# Fitting a two-helix minibinder to a DUF4097 protein

The starting design is a 66-residue minibinder whose two helices lie across a series of loops on its target, a DUF4097 domain-containing protein from a Chloroflexota bacterium. The structures and binding outcomes described here are all computed predictions, not experimental measurements.

Target sequence: MKDARREILLKVSLGEITPEAAARQLDGIEPESAPEAVRTEVAPASDLLRVRIVTRMGSVTVVGDSSVREAIADGPHRAHREGETLVIEADDDSRAGFRFGGGRRHFEDEARRRLRVRMNPALALDSDVSAGSLRVEGVRGPIRAKTQAGSTRIAEFNGPLDLDVQAGSVNAWGRLTEGASHIRCQAGSVNINLQHGSSVRVRARTSMGRVNLPDGRSVGRGAHQETVIGDGRATLDIDSEMGSVNVIADS

Starting design: SLSKEEKKELKKKFKKILKLIEKIKKKFVKFRGKTKSPEEAKKEFEKLMKDPLDNLVDAYDEAMKN

In silico complex, binder last:
């Protein structure tokens, strides 16, 4: 019964079949259900691979939540699907958030017009914020984020990062054990805390500011260092123009 | 202990980044000014960017020291 569905989902998670193939096998165009071992959490077939969040202004908070199949957004937004990506666009052009009772409410209402997204932590996240802060917590899939102005904070990451911040700080805390990560920051500081069990080769440089890596070794000219944490299975490249790069690692 | 040439290059990069921030500010004020006054939108942007700009200036000042 549930063994067949569980097996199909396991094959998808292992990359043995595509989400589309799994969806067809689960749609019941099939012969019959087979008995299966009891497993927790049987998810419906889905070919979604990524959640993309786009906002021009305002704060975005993204939380990984294993009880969520795809994603749930709270706050004004529009959502549509583009292939294997669920696109969530914040509705930041509206004059929503005006409150009344005195005419002095828009500063608090504006702070409360935050877009909050709960997503399945295994999906990839792609975020594009023009002006505002981005906070991401507990997303285990790859995280790509572009921010033009504002702060980027990523907690409990457990997959590769691809961050591009023009003006603002990057603060990230989590674990890297595989893949290639890149962090670029034109103006601001980059602060990374690599959790115990990380295995990553780190290369970091800044044109103006300092680079501080655990047991860092100077490479070439200027503030350019590299170090290896654990077995160095992953790579992390950090490029800053104006600001400091600080990496610490839990032993 | 930056050379004279290295300081000149850093000033150039610093000016480029300040121009980038001004571009972003103009876009922000244009969009946000539709629902707020332009002055309120400017204040909102300045609040958003206070810490990044302070860090930028601090890094510049530190790099230009002897």
């Amino acid at each position: 019964m549930k063994d067949a569905r569980r097996e199909i989902l396991l094959k998808v998670s292992l990359g043995e079949i595509t989400p589309e193939a799994a969806a067809r096998q689960l749609d019941g165009i099939e012969p019959e259900s087979a008995p299966e071992a009891v497993r927790t959490e049987v998810a419906p077939a889905s070919d979604l691979l990524r959640v993309r969040i786009v906002t021009r202004m305002g704060s975005v908070t993204v939380v990984g939540d294993s009880s969520v199949r795809e994603a749930i957004a709270d706050g004004p937004h529009r959502a549509h699907r583009e292939g294997e990506t669920l696109v969530i666009e914040a509705d930041d052009d509206s004059r929503a958030g005006f409150r009344f009772g005195g005419g002095r409410r828009h500063f608090e209402d504006e702070a409360r017009r935050r877009l909050r997204v709960r997503m399945n932590p295994a999906l990839a996240l792609d975020s594009d914020v023009s002006a505002g802060s981005l906070r991401v917590e507990g997303v285990r899939g790859p995280i790509r984020a572009k921010t033009q102005a504002g702060s980027t904070r990523i907690a409990e990451f457990n997959g590769p990062l691809d961050l591009d911040v023009q003006a603002g700080s990057v603060n990230a805390w989590g674990r890297l054990t595989e893949g290639a990560s890149h962090i670029r920051c034109q103006a601001g500081s980059v602060n990374i805390n690599l959790q115990h069990g990380s295995s990553v080769r780190v290369r970091a440089r800044t044109s103006m500011g300092r680079v501080n890596l655990p047991d860092g070794r100077s490479v070439g000219r200027g503030a350019h260092q590299e170090t290896v944490i654990g077995d160095g299975r992953a790579t992390l490249d950090i490029d800053s123009e104006m600001g400091s790069v600080n990496v610490i690692a839990d032993s | 202990s930056l050379s004279k040439e290295e300081k000149k290059e850093l000033k150039k990069k610093f000016k480029k980044i300040l121009k980038l921030i001004e571009k972003i500010k103009k876009k922000f004020v244009k969009f946000r000014g539709k629902t707020k006054s332009p002055e309120e939108a400017k204040k909102e942007f300045e609040k958003l960017m206070k810490d990044p700009l302070d860090n930028l200036v601090d890094a510049y000042d530190e790099a230009m020291k002897n």

On helix 1, the binder's F14 and I17 rest against target M242, and F28, F31 and R32 gather around target M57. On helix 2, the binder's L48, M49 and P52 cover alanines and glycines in the target's loops, while L56 and Y60 also meet target M242.

Each round is compared with the parent sequence, the best design up to that point.

## Round 1

Q: Binder K27 grazes target M57, and binder N55 lightly touches target S169 and S189. What does K27M/N55S do?

A: The variant ranks about the same, so the parent sequence stays. Its pose is too uncertain to show what either new side chain does.

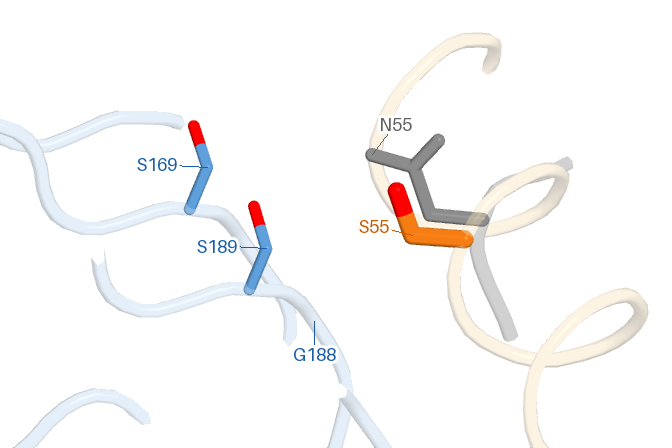
N55S near target S169, G188 and S189, with the old side chain gray, the new one orange and target residues blue, as in all close-ups. Only one of the repeated predictions is pictured each time, with dashes for its possible hydrogen bonds; the text counts only contacts that most of the models share.

## Round 2

Q: Binder L10 lies against target M208, while binder K36 only brushes target E110. How does L10K/K36I fare?

A: It is predicted to improve binding and becomes the parent sequence. K10 still meets target M208 and adds a hydrogen bond to the backbone of target S207, while I36 finds no lasting partner. Lysine's long carbon stem and polar tip plausibly suit this loop, though the two changes are not tested separately.

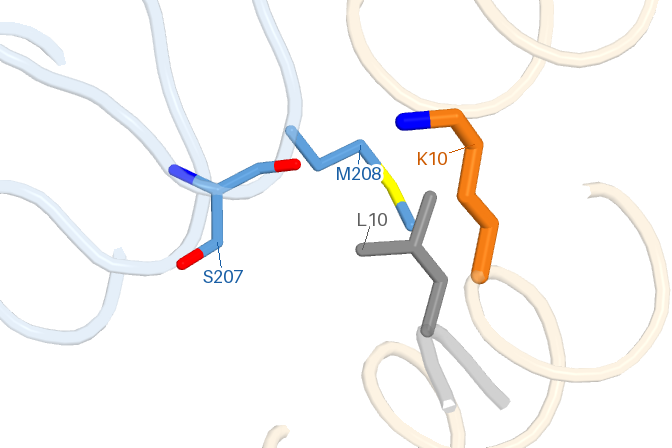
L10K beside target S207 and M208.

## Round 3

Q: Binder F14 contacts target M242, F28 contacts target M57 and A131, and L48 covers target A131, G132, A149 and G150. What follows from F14S/F28Y/L48P?

A: The variant ranks far lower and is dropped. No reliable pose emerges. Serine removes a large hydrophobic surface and proline tends to break helices, so either could be responsible.

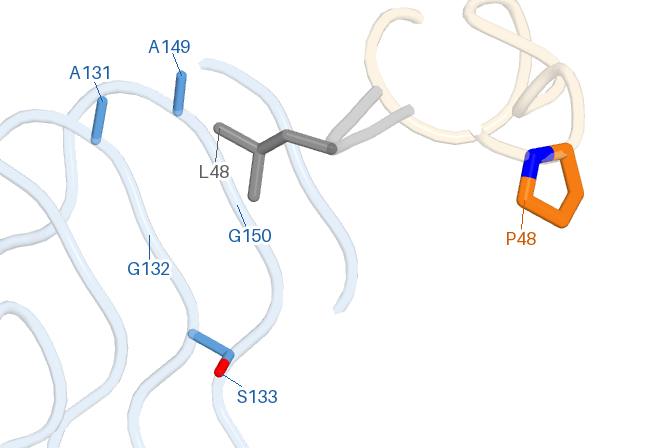
L48P, overlaid on the earlier design's pose, with target A131, G132, S133, A149 and G150.

## Round 4

Q: Binder N55 now just reaches target S189. What happens with N55S alone?

A: The calculation favors it, and it is carried forward. S55 sits lightly by target G188, and binder A59 gains contact with target M208, although binder I17 loses target Q186. A smaller side chain may let helix 2 settle closer to the loops.

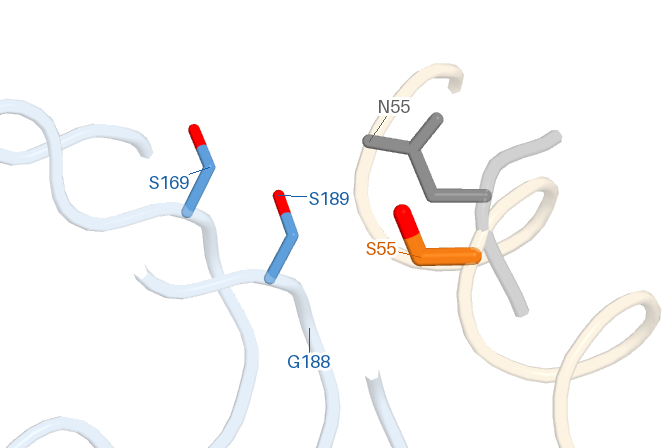
N55S with target S169, G188 and S189.

## Round 5

Q: Binder I17 rests on target M242, T35 skims target F98 and D109, and E62 forms a salt bridge with target R210. How does I17F/T35S/E62L compare?

A: It ranks worse and is set aside. F17 adds target Q186, S35 lightly touches target D93, S94 and R95, and L62 lies against target G209 and R210 with no charge to pair. Binder K13 also loses its hydrogen bond to target S207. The missing polar interactions may outweigh the added packing.

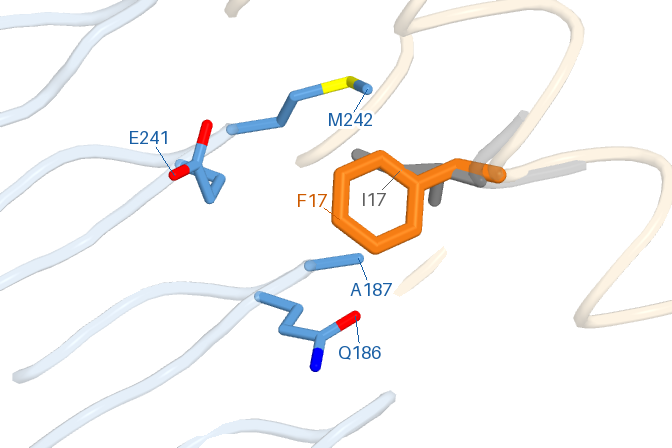
I17F among target Q186, A187, E241 and M242.

## Round 6

Q: Binder K13 hydrogen-bonds to target S207 and forms a salt bridge with target E241. What is the effect of K13E?

A: This change is predicted to impair binding, so lysine stays. E13 makes only glancing contact with target S207 and M208, and the bridge from binder E62 to target R210 also disappears. The likely cause is that a negative charge now faces an acidic partner.

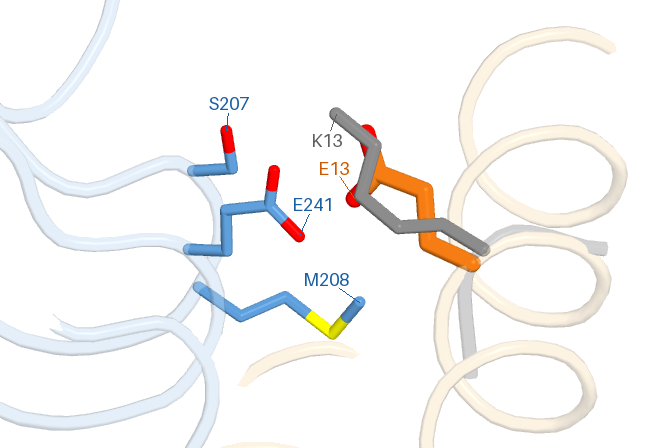
K13E with target S207, M208 and E241.

## Round 7

Q: Binder A63 sits against target M208. Where does A63G rank?

A: It comes out roughly level and is not adopted. G63 hardly reaches target M208, but binder Y60 shifts there from target M242. Such rearrangement may compensate for the missing methyl group.

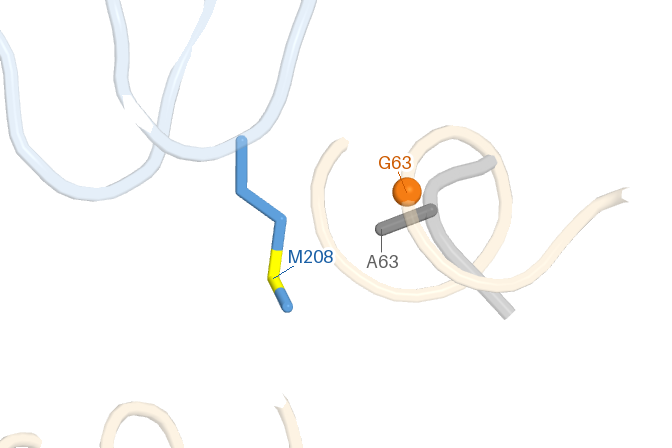
A63G next to target M208.

## Round 8

Q: Binder I17 contacts target M242. Binder R32 lies against target M57 and the like-charged R113, and forms a salt bridge with target D109. What does I17L/R32W do?

A: The pair is disfavored by the calculation and discarded. L17 touches target Q186 and M242. W32 keeps target M57 and R113 but cannot form the bridge, and binder K13 loses its hydrogen bond. These losses may matter more than relieving the charge repulsion, though neither change is isolated.

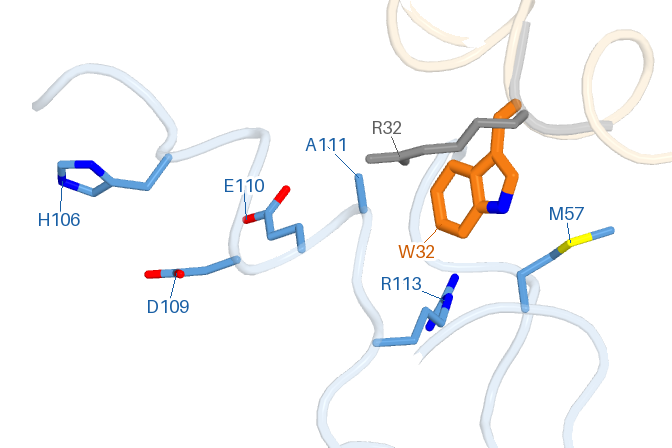
R32W with target M57, H106, D109, E110, A111 and R113.

## Round 9

Q: Binder F28 rests on target M57 and A131, while R32 contacts target M57, D109 and R113. How does F28H/R32K fare?

A: By the model, it is less likely to bind, and the parent sequence stands. H28 keeps the same partners, but K32 retains only target M57. The smaller, more polar ring may cover the methionine less well, or the shorter lysine may fall short of target D109.

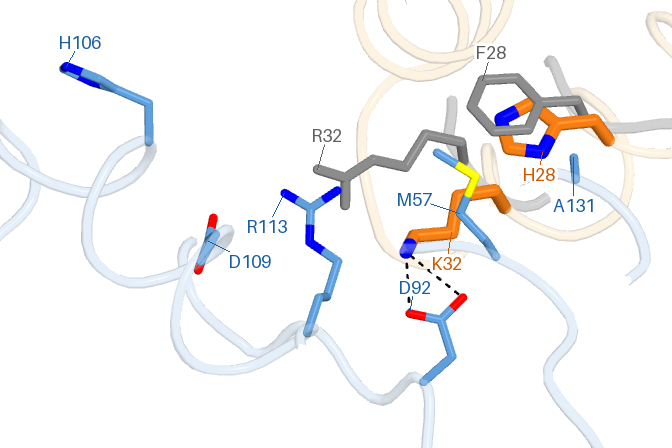
F28H/R32K with target M57, D92, H106, D109, R113 and A131.

## Round 10

Q: Binder L56 nestles against target A187 and M242. What comes of L56M?

A: It ranks higher and joins the parent sequence. Binder M56 has the same partners, so the contacts alone do not explain the gain. A flexible, unbranched side chain may fit this hydrophobic spot more closely.

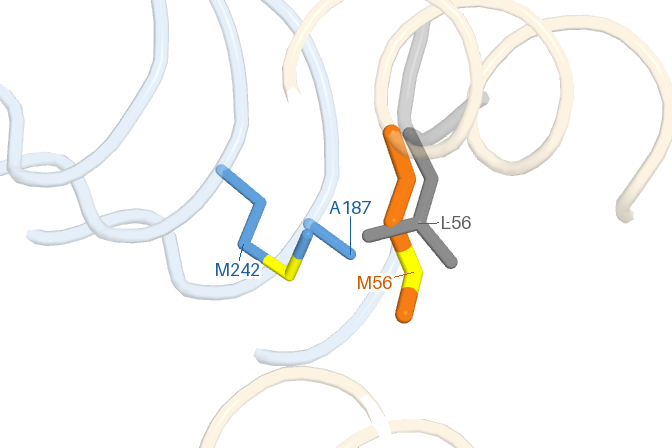
L56M against target A187 and M242.

## Round 11

Q: Binder M49 touches target A149 and A167, and binder A59 touches target M208 and M242. What does M49L/A59R do?

A: Predicted binding is essentially unchanged, and neither change is kept. L49 holds the same partners, while R59 reaches target M208, G209 and G243. Helix 1 picks up contacts, but binder E62 loses its bridge to target R210, so gains and losses may cancel.

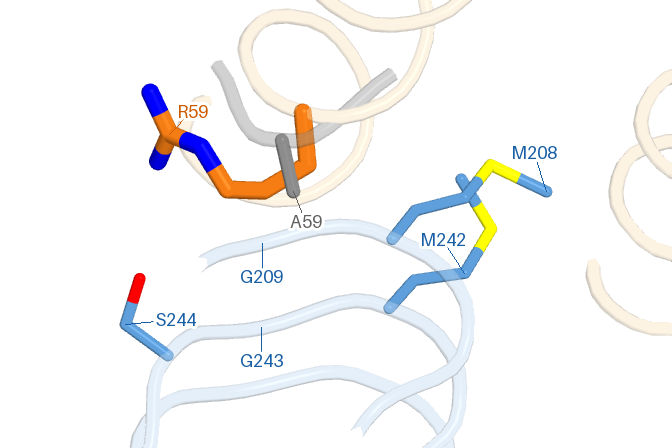
A59R with target M208, G209, M242, G243 and S244.

## Round 12

Q: Binder R32 contacts target M57, D109 and R113, T35 brushes target F98 and D109, and binder M56 meets target A187 and M242. How does R32Y/T35K/M56I compare?

A: It ranks lower and is dropped. Y32 lies against target M57 and F107, giving up the bridge to D109. K35 pairs with target D93 and hydrogen-bonds to the backbone of target D92, but approaches the positive target R56. I56 keeps the same partners, though its branched shape may undo the benefit of methionine. No single cause can be identified.

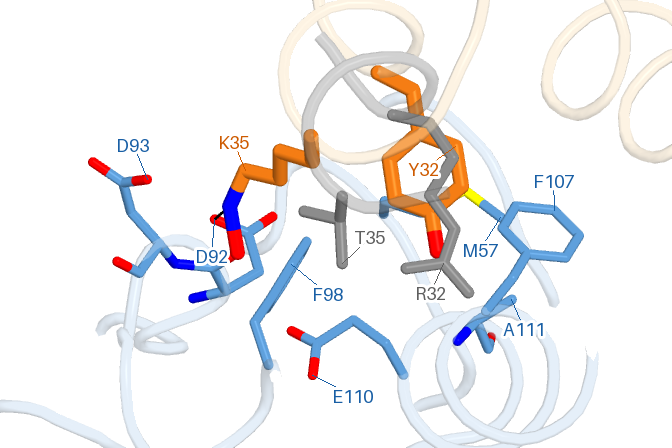
R32Y/T35K with target M57, D92, D93, F98, F107, E110 and A111.

## Round 13

Q: Binder F31 contacts target R56, M57, D92 and D93, and binder Y60 rests on target M242. What is the effect of F31Y/Y60D?

A: The calculation strongly disfavors it, so it is not kept. Y31 retains only target M57, while D60 leaves target M242 and merely grazes M208. Putting a short, charged side chain beside these methionines is the more drastic change and the likelier cause.

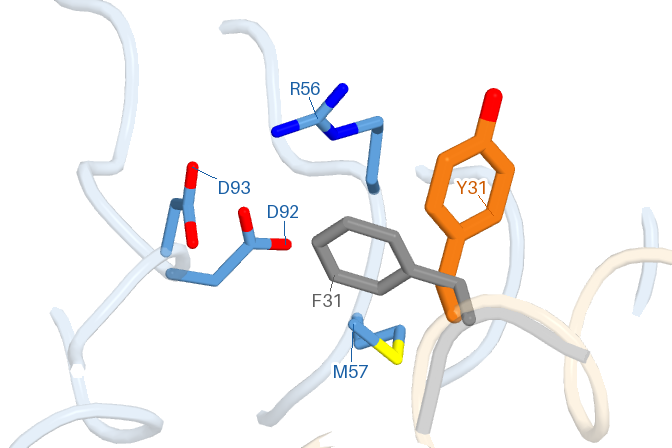
F31Y with target R56, M57, D92 and D93.

## Round 14

Q: Binder L20 touches target Q166, and F28 touches target M57 and A131. How does L20F/F28Y fare?

A: The pair ranks better and becomes the parent sequence. F20 spans target Q148 and Q166, Y28 keeps the same partners, and binder I24 and L48 gain target A149 and S133, respectively. Broader packing may explain the result, since it comes despite losing the K13 hydrogen bond and the R32 salt bridge on the binder. Tyrosine at 28 is evidently tolerated, which points to F14S or L48P as the trouble in round 3.

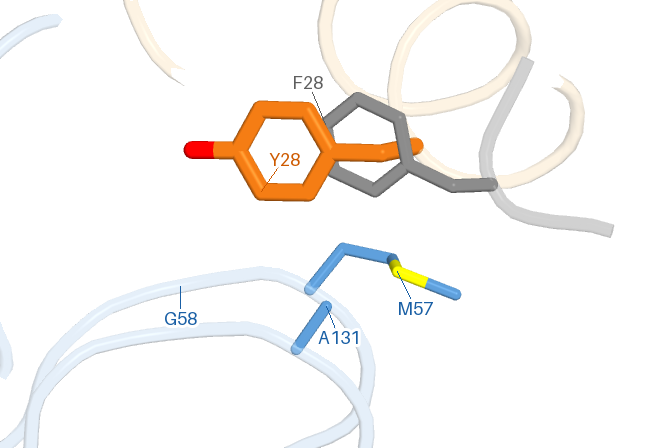
F28Y with target M57, G58 and A131.

## Round 15

Q: Binder P52 sits against target G168. What happens with P52H?

A: It is predicted to impair binding severely, and proline stays. H52 touches target S151, G168 and S169 and hydrogen-bonds to the S169 backbone. However, binder I24, L48 and S55 lose contact with target A149, S133 and G188, respectively. The larger ring probably props the helices away from the loops.

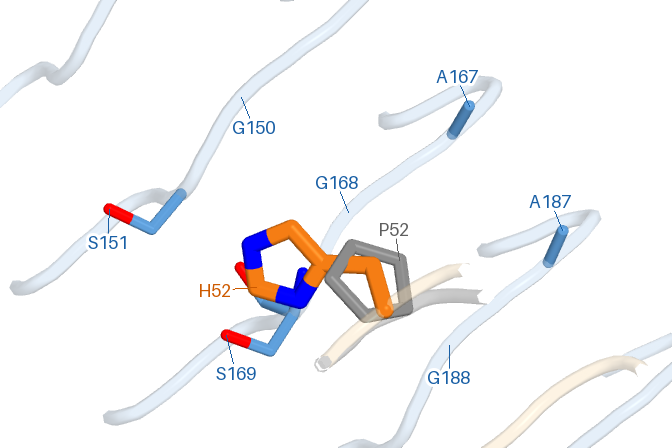
P52H with target G150, S151, A167, G168, S169, A187 and G188.

## Round 16

Q: Binder F20 spans target Q148 and Q166, and I24 contacts target A149. Where does F20L/I24Y rank?

A: It ranks about level, leaving the parent sequence in place. L20 gives up target Q148, while Y24 spreads across target M57, S130, A131, Q148 and A149. An aromatic ring one helical turn along may stand in for the one removed.

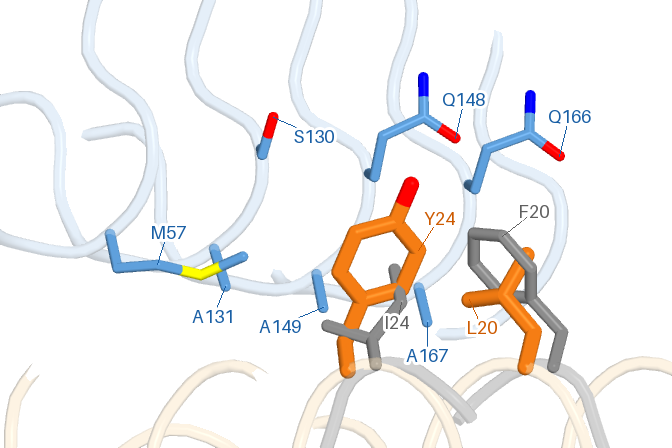
F20L/I24Y with target M57, S130, A131, Q148, A149, Q166 and A167.

## Round 17

Q: Binder L2 and V57 have no consistent target partners, and binder F31 rests on target M57. What does L2F/F31Y/V57T do?

A: The variant is more likely to bind, by the model, and is kept. F2 skims target S207, Y31 adds target R56, and T57 remains out of contact. The added packing may help, although credit cannot be divided among the changes. The acceptance of Y31 here strengthens the suspicion that Y60D caused the drop in round 13.

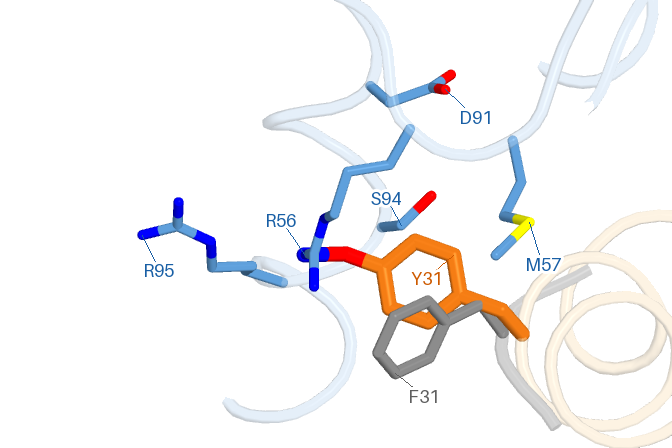
F31Y with target R56, M57, D91, S94 and R95.

## What the predictions favor

The best design overall comes from round 17 and carries L2F/L10K/L20F/F28Y/F31Y/K36I/N55S/L56M/V57T. It ranks far higher than the starting design, and its interface is predicted with confidence.

Final design: SFSKEEKKEKKKKFKKILKFIEKIKKKYVKYRGKTISPEEAKKEFEKLMKDPLDSMTDAYDEAMKN

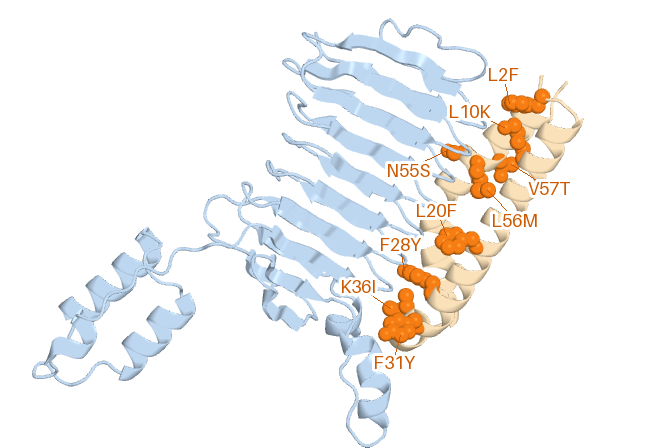
The final complex, with the target pale blue, the binder pale orange and side chains that differ from the start shown as orange spheres.

The predictions favor hydrophobic cover for the target's loop methionines. Binder F14, I17, A59 and especially the flexible M56 suit target M242, while the aromatic Y28 and Y31 suit target M57. Binder K10 and A63 meet target M208, with the lysine also bonding to the neighboring backbone. An aromatic ring at binder position 20, or perhaps 24, fits beside target Q148.

The target's alanine- and glycine-rich loops appear to want a close fit, with nonpolar side chains at binder positions 21, 45, 48 and 49 and compact ones at 52 and 55. Around this core, binder K13 faces target E241, and binder E40 and E62 form salt bridges with target R112 and R210.

The clearest things to avoid are a negative charge at binder position 13 and a bulky ring at 52. Grouped changes also caution against serine at 14, proline at 48, aspartate at 60 and replacing R32. Extra contacts help the prediction only when the rest of the interface can still sit well.